# Recognition of Ssed_4252 by a minibinder

The target is Ssed_4252, a bacterial protein of the UPF0102 family.

Target sequence: MMDNNEPISAEHGQAGENLAMNYLLEQGLTFIERNVRFKFGEIDLVMKNGKEWIFVEVKYRSKSQYGGAINALSSGQIKRLRRAAEHYMQLNNIDAICRFDLIAVDAGQIQWLPNAF

Starting minibinder, 75 residues: HNPGFRFEVREAERLSERRVRVAFYDHRAGQRMAAELPIDDPRGMAGIMRRAVPDVSDQDLRDLRRQARELLAQQ

A model of the two together, with the target as the first chain:
């Protein structure tokens, strides 16, 4: 395995995801899974609050001219996340309420947007 | 008191045959954590824990699992 060929973007994205995960853990959420990947979409974090399933998108923003991370989500990204979450729930036989949260990581700061979409 | 182990399990709640909610303190990170873990499937548990706690050791996982099972047995 060639260490010098590991994607730098994956390490930066993982650092942002770690900050997001730790923040949500401090808020009392329960960790289920992370980096769930399907051919048609992916889920950055799967968390729960009580019985509610929370699918989290983590957005790492270093350049924004339009008011923050929520404006950085395209409709395509939202559709892919929703499709990934539906498939995840089918595979795991989840028949429960779910929601979609956004965590924005801007210069090391966390902004948590529950029910962002 | 020095427990000699990284994770101190505070709560364990069986949710199904495959999922136990475990609330614990990570003495190395100085942080509380809760996770749903398949404690009866050591490989599955290890996979989940490594994604949340990348520097976790096999001994840490055995200790976490043992403590969770002890708490469940008391209920």
């Amino acid at each position: 395995m060639m260490d010098n060929n590991e994607p730098i973007s994956a390490e930066h994205g993982q650092a942002g995801e770690n900050l997001a995960m730790n923040y949500l853990l401090e808020q009392g959420l329960t960790f289920i899974e992370r980096n769930v990947r399907f051919k048609f979409g992916e889920i950055d974090l799967v968390m729960k609050n009580g019985k509610e399933w929370i699918f989290v998108e983590v957005k790492y923003r270093s350049k924004s001219q339009y008011g923050g991370a929520i404006n950085a989500l395209s409709s395509g990204q939202i559709k892919r996340l929703r499709r990934a979450a539906e498939h995840y729930m089918q595979l795991n036989n989840i028949d429960a309420i779910c929601r979609f949260d956004l965590i924005a990581v801007d210069a090391g700061q966390i902004q948590w947007l529950p029910n962002a979409f | 008191h020095n427990p000699g182990f990284r994770f101190e399990v505070r709560e364990a709640e069986r949710l199904s045959e495959r999922r136990v909610r475990v609330a614990f303190y990570d003495h190395r990170a100085g942080q509380r954590m809760a996770a749903e873990l398949p404690i009866d499937d050591p490989r599955g548990m290890a996979g989940i824990m490594r994604r949340a706690v990348p520097d976790v050791s096999d001994q840490d996982l055995r200790d976490l699992r043992r403590q969770a099972r002890e708490l469940l047995a008391q209920q």

The site on the target comprises a helix bearing M21, N22, L25 and E26, a loop at G28 and L29, and strand residues T30, F31, I32, R34 and K48. The starting binder pairs its third strand with the backbone of target F31 and rests its first helix against target F31 and R34. All structures and binding effects described here come from computation rather than measurement.

## 1. R21K/E36D/R51I/A52S

Binder R21, on the second strand, grazes target T30, while E36, on the third, pairs with the target F31 backbone and forms a salt bridge with target K48. In the binder's first helix, R51 hydrogen-bonds to target R34 and A52 touches target F31.

With all four mutated, predicted association is strongly disfavored relative to the starting design, which remains the running best. No reliable binding mode emerges, and the loss cannot be assigned to one mutation.

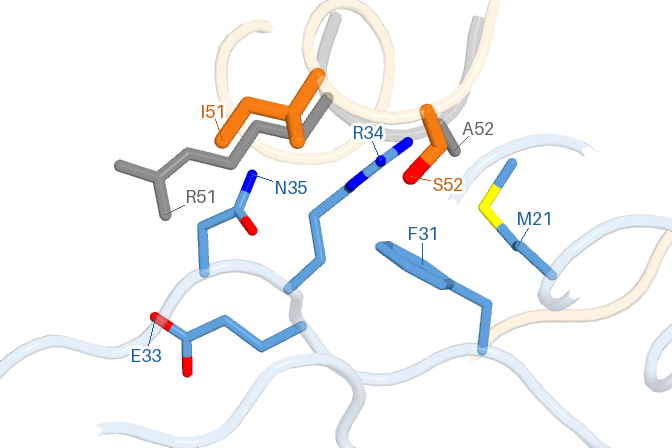
R51I and A52S overlaid on the earlier pose, with old side chains gray, new ones orange, and target residues, including F31 and R34, blue. Each close-up shows one of several predicted models, with close polar atoms joined by dashes; the description keeps to bonds found in a majority of the models.

## 2. Q31R

Binder Q31, on the third strand, hydrogen-bonds to the backbone of target N22. Swap in arginine and the design ends up a stronger predicted binder, so Q31R is carried forward. The arginine lies against target N22 without that hydrogen bond, an exchange that does not itself explain the gain.

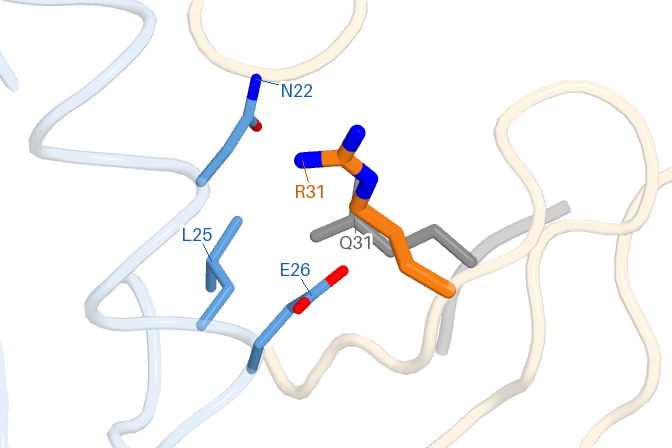
Q31R beside target N22, L25 and E26.

## 3. A52L

Binder A52 offers only a methyl group to target F31. With leucine here, computed binding improves over the running best, and A52L is kept. Leucine reaches target M21 and L25 as well as F31, probably burying a hydrophobic patch that alanine leaves partly uncovered.

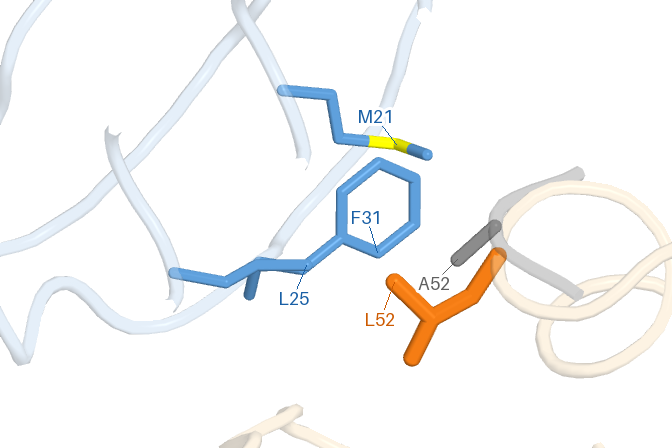
A52L with target M21, L25 and F31.

## 4. E36M

Besides its backbone pairing, binder E36 lies against target I32 and K48, complementing the lysine's charge. Swapping in methionine is expected to leave a much weaker binder, and the variant is dropped. No dependable complex is modelled. Methionine has similar length but no charge, which suggests that the salt bridge matters.

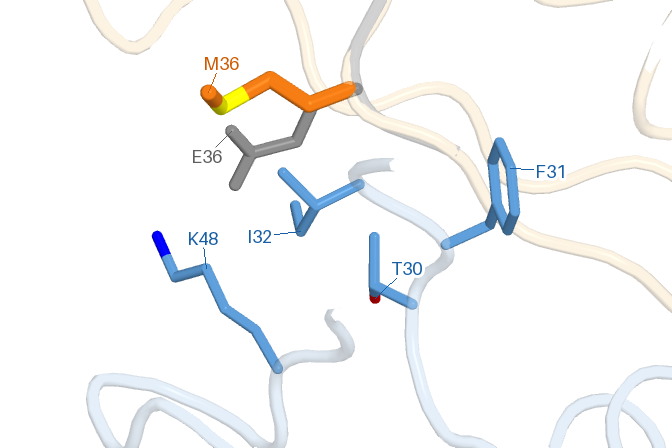
E36M overlaid on the earlier pose, near target F31, I32 and K48.

## 5. A34V

Binder A34, on the third strand, sits against target T30 and shares backbone hydrogen bonding with target F31. For the binder carrying A34V, modelled association is strongly disfavored, so alanine stays.

Valine retains both contacts. Binder R31 gains a hydrogen bond to target N22, but binder R21 loses one to target T30. The added bulk may disturb the fit around that threonine.

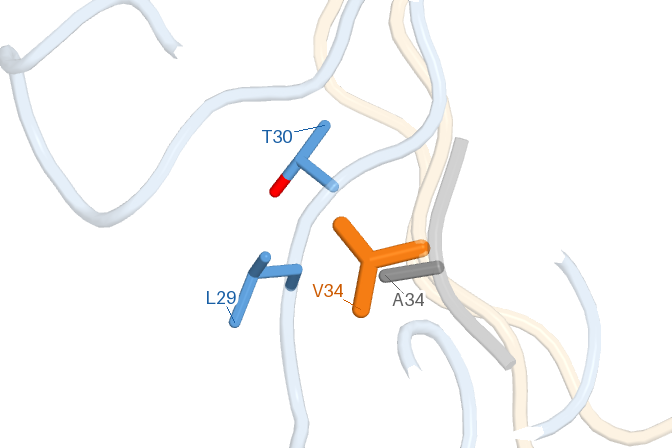
A34V beside target L29 and T30.

## 6. M33L/A35K/E36K/I48N

On the binder's third strand, M33 brushes target L25, A35 brushes target T30 and F31, and E36 bridges to target K48. Binder I48, in the first helix, contacts target F31. Make these mutations and predicted binding ends up far weaker, leaving the running best unchanged.

The variant has no convincing placement. Lysine facing lysine and a polar amide beside an aromatic ring are plausible penalties, though neither is isolated.

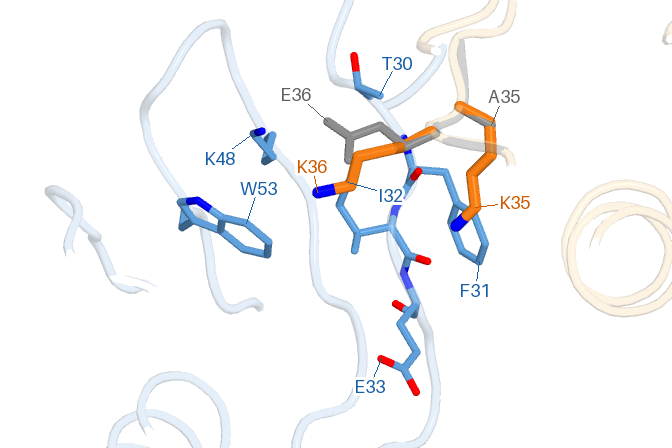
E36K and A35K overlaid on the earlier pose, near target F31, I32 and K48.

## 7. R31N

In the running best, binder R31 contacts target N22 and forms a salt bridge with target E26. With asparagine, computed binding holds about steady, and arginine is retained. The shorter side chain only skims target E26, so this salt bridge appears to contribute little net benefit.

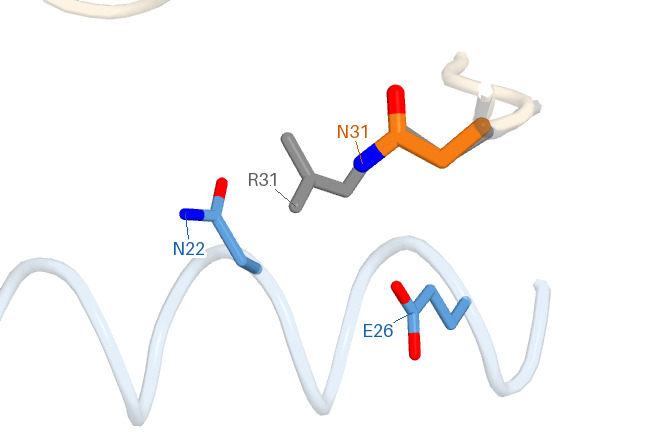
R31N with target N22 and E26.

## 8. A34L

Binder A34 adjoins target T30 within the strand pairing. Swapping in leucine is predicted to leave a far weaker binder, and the mutation is discarded.

The pairing survives, but the binder shifts. Its R21 and R51 lose hydrogen bonds to target T30 and R34, respectively, and its L52 leaves target L25. Accommodating the larger residue seems to cost contacts elsewhere.

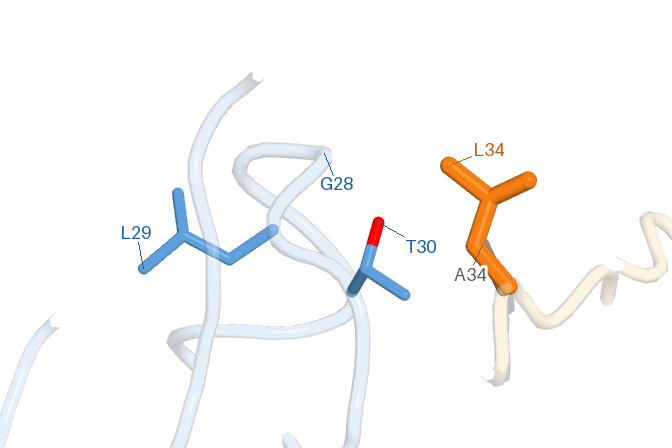
A34L beside target G28, L29 and T30.

## 9. R32L

Binder R32, on the third strand, hydrogen-bonds to the backbone of target E26. For the binder carrying R32L, predicted association is heavily disfavored, so arginine stays. No clear binding mode remains. Leucine's side chain cannot donate a hydrogen bond, and the binder may thereby lose an anchor near the end of the target helix.

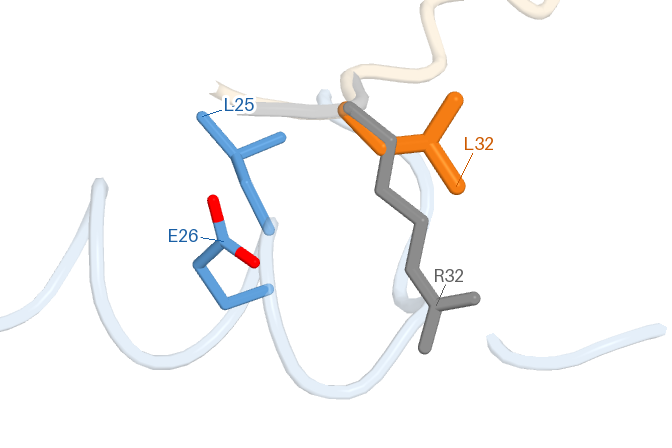
R32L overlaid on the earlier pose, near target L25 and E26.

## 10. R19E/A34T/A35S/E36N

Binder R19, on the second strand, lies near the like charge of target K48. Binder A34, A35 and E36 run along target T30 to I32, with the glutamate also reaching that lysine. Swap in all four mutations and the design ends up a much weaker predicted binder, which is set aside.

Its placement is uncertain. Any relief of repulsion from R19E is presumably outweighed by changes such as enlarging binder A34 or neutralizing E36.

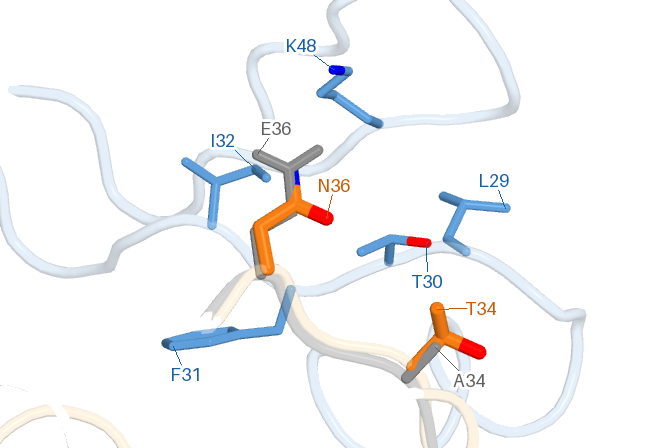
E36N and A34T overlaid on the earlier pose, near target T30, F31 and K48.

## 11. R21K

Binder R21 hydrogen-bonds to target T30 in the running best. With lysine, modelled binding is about unchanged, and the mutation is not adopted. Lysine keeps the charge but makes only glancing contact with the threonine, suggesting that this hydrogen bond is dispensable. Its loss alone is therefore unlikely to explain the A34V outcome.

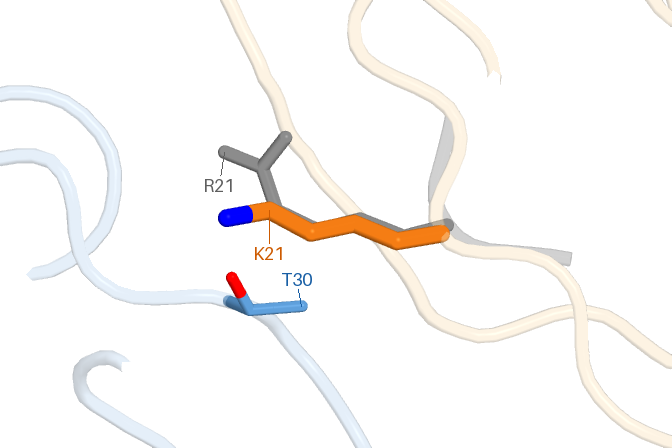
R21K beside target T30.

## 12. F5E/R31Q/I48V/R69L

Binder F5, in a loop, and R69, in the second helix, make no persistent target contact. Binder R31 meets target N22 and E26, and binder I48 meets target F31. Swapping in this set is expected to give a stronger binder, and all four mutations are carried forward.

The restored glutamine hydrogen-bonds to target E26 and the N22 backbone, while valine keeps the contact with target F31. Binder E5 and L69 still lack steady contacts. Elsewhere, binder R21 settles against target T30 and binder L52 loses target L25. No single mutation can be credited, particularly as arginine outperforms glutamine in variant 2.

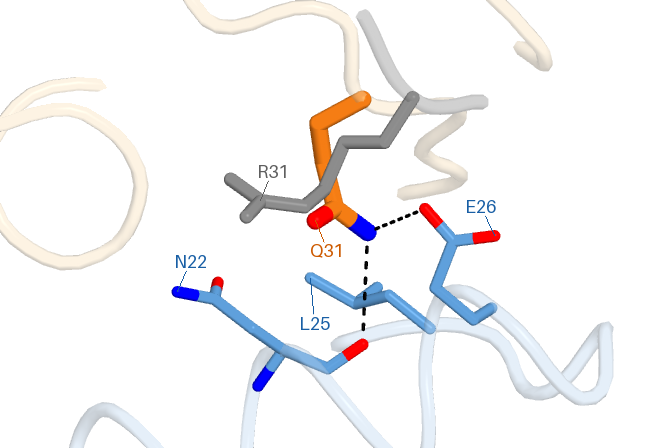
R31Q with target N22, L25 and E26.

## 13. R19Y/R21G/A34K/E36D

Binder R19 now has no lasting contact, R21 and A34 both meet target T30, and binder E36 bridges to target K48. With these four mutated, computed association is strongly disfavored, and the running best stands.

Neither the tyrosine nor the glycine engages the target. The strand pairing persists, and aspartate keeps the salt bridge but loses the packing against target K48. Binder A35 also parts from target F31. Bulk at binder position 34 is one plausible cause among several.

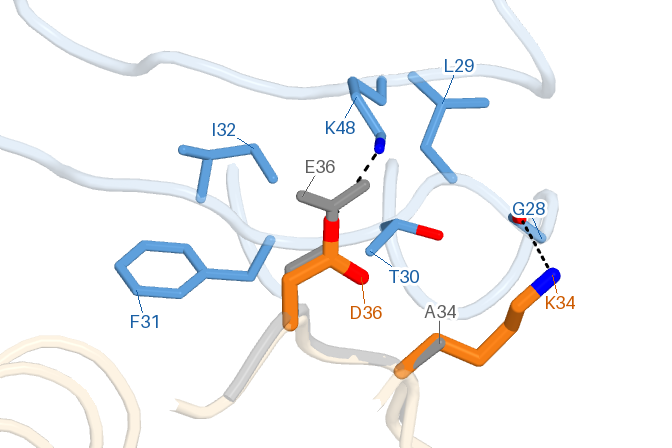
E36D and A34K with target T30, F31, I32 and K48.

## 14. L52A

Binder L52 covers target M21 and F31. Restore alanine and the design ends up a weaker predicted binder, so leucine stays. Alanine reaches only target F31, and binder R21, Q31 and A35 each lose an interaction. This mirrors variant 3 and supports the value of covering the hydrophobic patch.

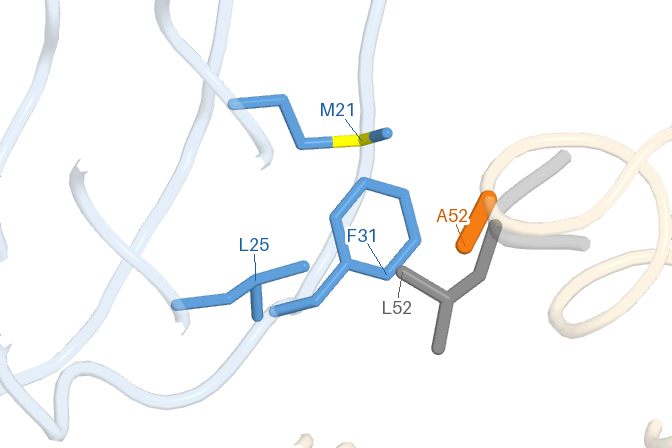
L52A with target M21, L25 and F31.

## 15. L52M

The same binder leucine, resting on target M21 and F31, becomes methionine. Predicted binding holds roughly level with the running best, which keeps leucine. Methionine contacts target L25 and F31, while binder A35 loses its hold on the ring. Either of these similarly sized nonpolar side chains apparently covers enough of the patch.

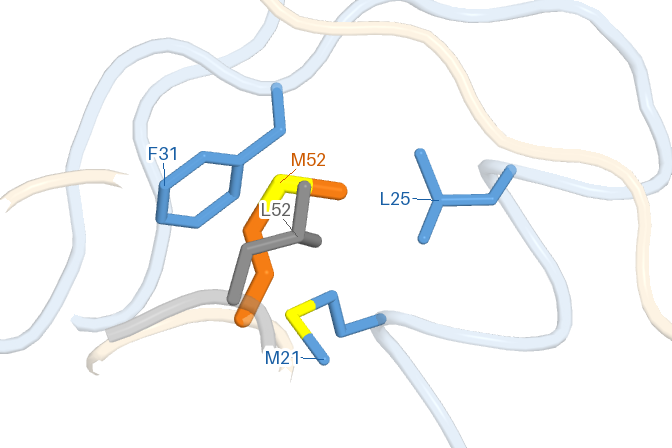
L52M with target M21, L25 and F31.

## 16. A34F

Binder A34 presents its methyl group to target T30. Swapping in phenylalanine is computed to leave a much weaker binder, and alanine is retained.

The new residue keeps the original contacts and adds target G28. However, binder R21 and A35 lose packing, and binder Q31 loses its hydrogen bond to target E26. The ring probably gains its contact at the expense of the overall fit.

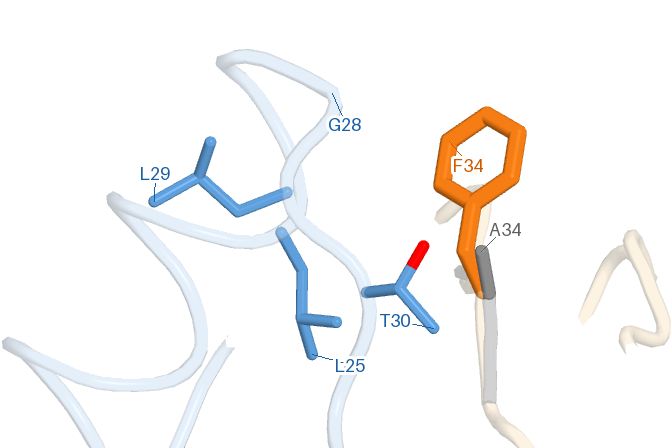
A34F beside target G28, L29 and T30.

## 17. R21K/R32M/A34Y/L52S

Binder R21 and A34 contact target T30, binder R32 bonds to the target E26 backbone, and binder L52 covers target M21 and F31. For this variant, predicted association is far less favorable than for the running best, which is kept.

No trustworthy complex results. R21K is tolerated alone, so suspicion falls on the other mutations, which remove a hydrogen-bond donor, add bulk and shrink a hydrophobic contact.

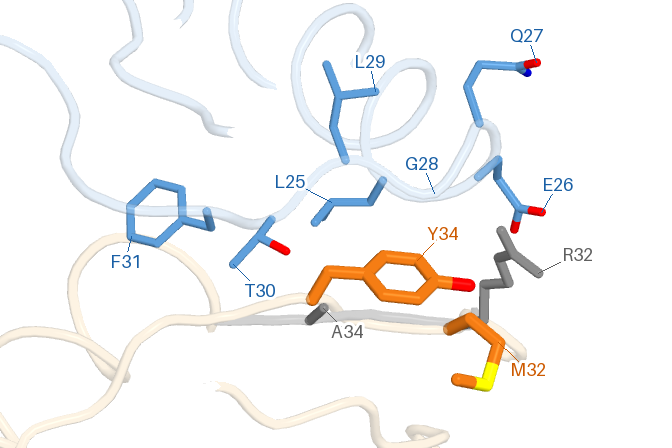
A34Y and R32M overlaid on the earlier pose, along target L25 to F31.

## 18. Q31L/A34R/A35V/L52Y

Binder Q31 hydrogen-bonds to target N22 and E26, while binder A34, A35 and L52 gather around target F31. Introduce these mutations and expected binding ends up far weaker, so none is kept. The variant cannot be placed with confidence. A34R fits the pattern of poorly tolerated bulk, although the other mutations may contribute.

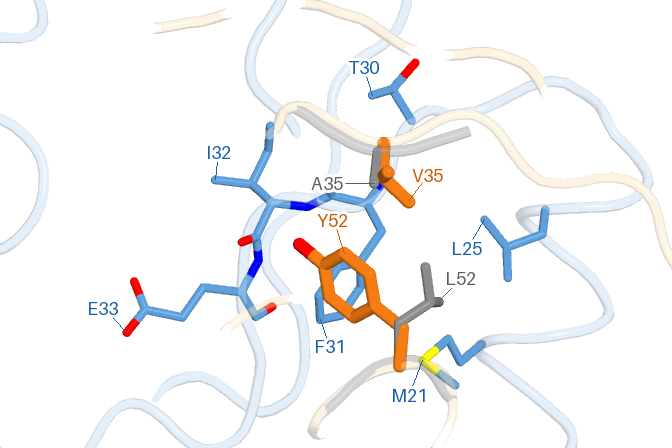
L52Y and A35V overlaid on the earlier pose, near target M21, L25 and F31.

## 19. L15E/R32I/M33V/A35F

Binder L15, on the first strand, grazes target K48. Binder R32, M33 and A35 respectively bond to the target E26 backbone, brush target L25 and lean on target F31. With all four replaced, modelled binding deteriorates sharply, and the running best is unchanged.

There is no well-defined complex to inspect. Losing binder R32 is a likely factor, as in variant 9, and phenylalanine may crowd the interface.

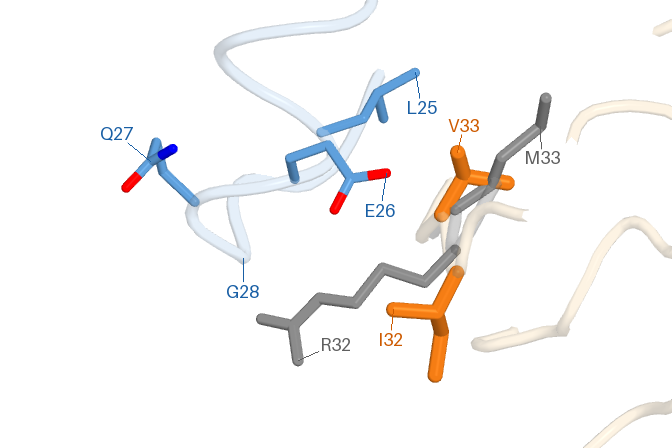
R32I and M33V overlaid on the earlier pose, along target L25 to G28.

## The final design and what the target favors

The overall best is variant 12, which carries F5E/I48V/A52L/R69L relative to the start. It is predicted to bind far better than the starting design, through a confidently modelled interface.

Final sequence: HNPGERFEVREAERLSERRVRVAFYDHRAGQRMAAELPIDDPRGMAGVMRRLVPDVSDQDLRDLRRQALELLAQQ

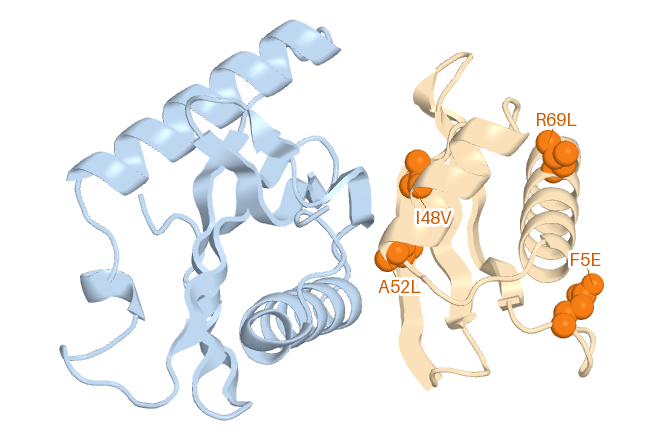
The final complex, with the target pale blue, the binder pale orange, and side chains that differ from the start as orange spheres.

The predictions favor a binder strand that pairs with the backbone of target F31 through binder positions 34 and 36. Along this strand they favor alanine at 34, glutamate at 36 facing target K48, and arginine at 32 reaching the target E26 backbone. Binder A35 also meets target F31, though it is never varied alone.

On the binder's first helix, they favor leucine or methionine at 52 over the patch formed by target M21, L25 and F31. Valine or isoleucine at binder position 48 adjoins that ring, and binder R51 contacts target R34, but neither position is tested separately. Binder positions 21 and 31 accept some polar alternatives.

The changes to avoid, by these predictions, are enlarging binder A34, removing the charge of E36, making R32 hydrophobic and trimming L52 back to a small side chain.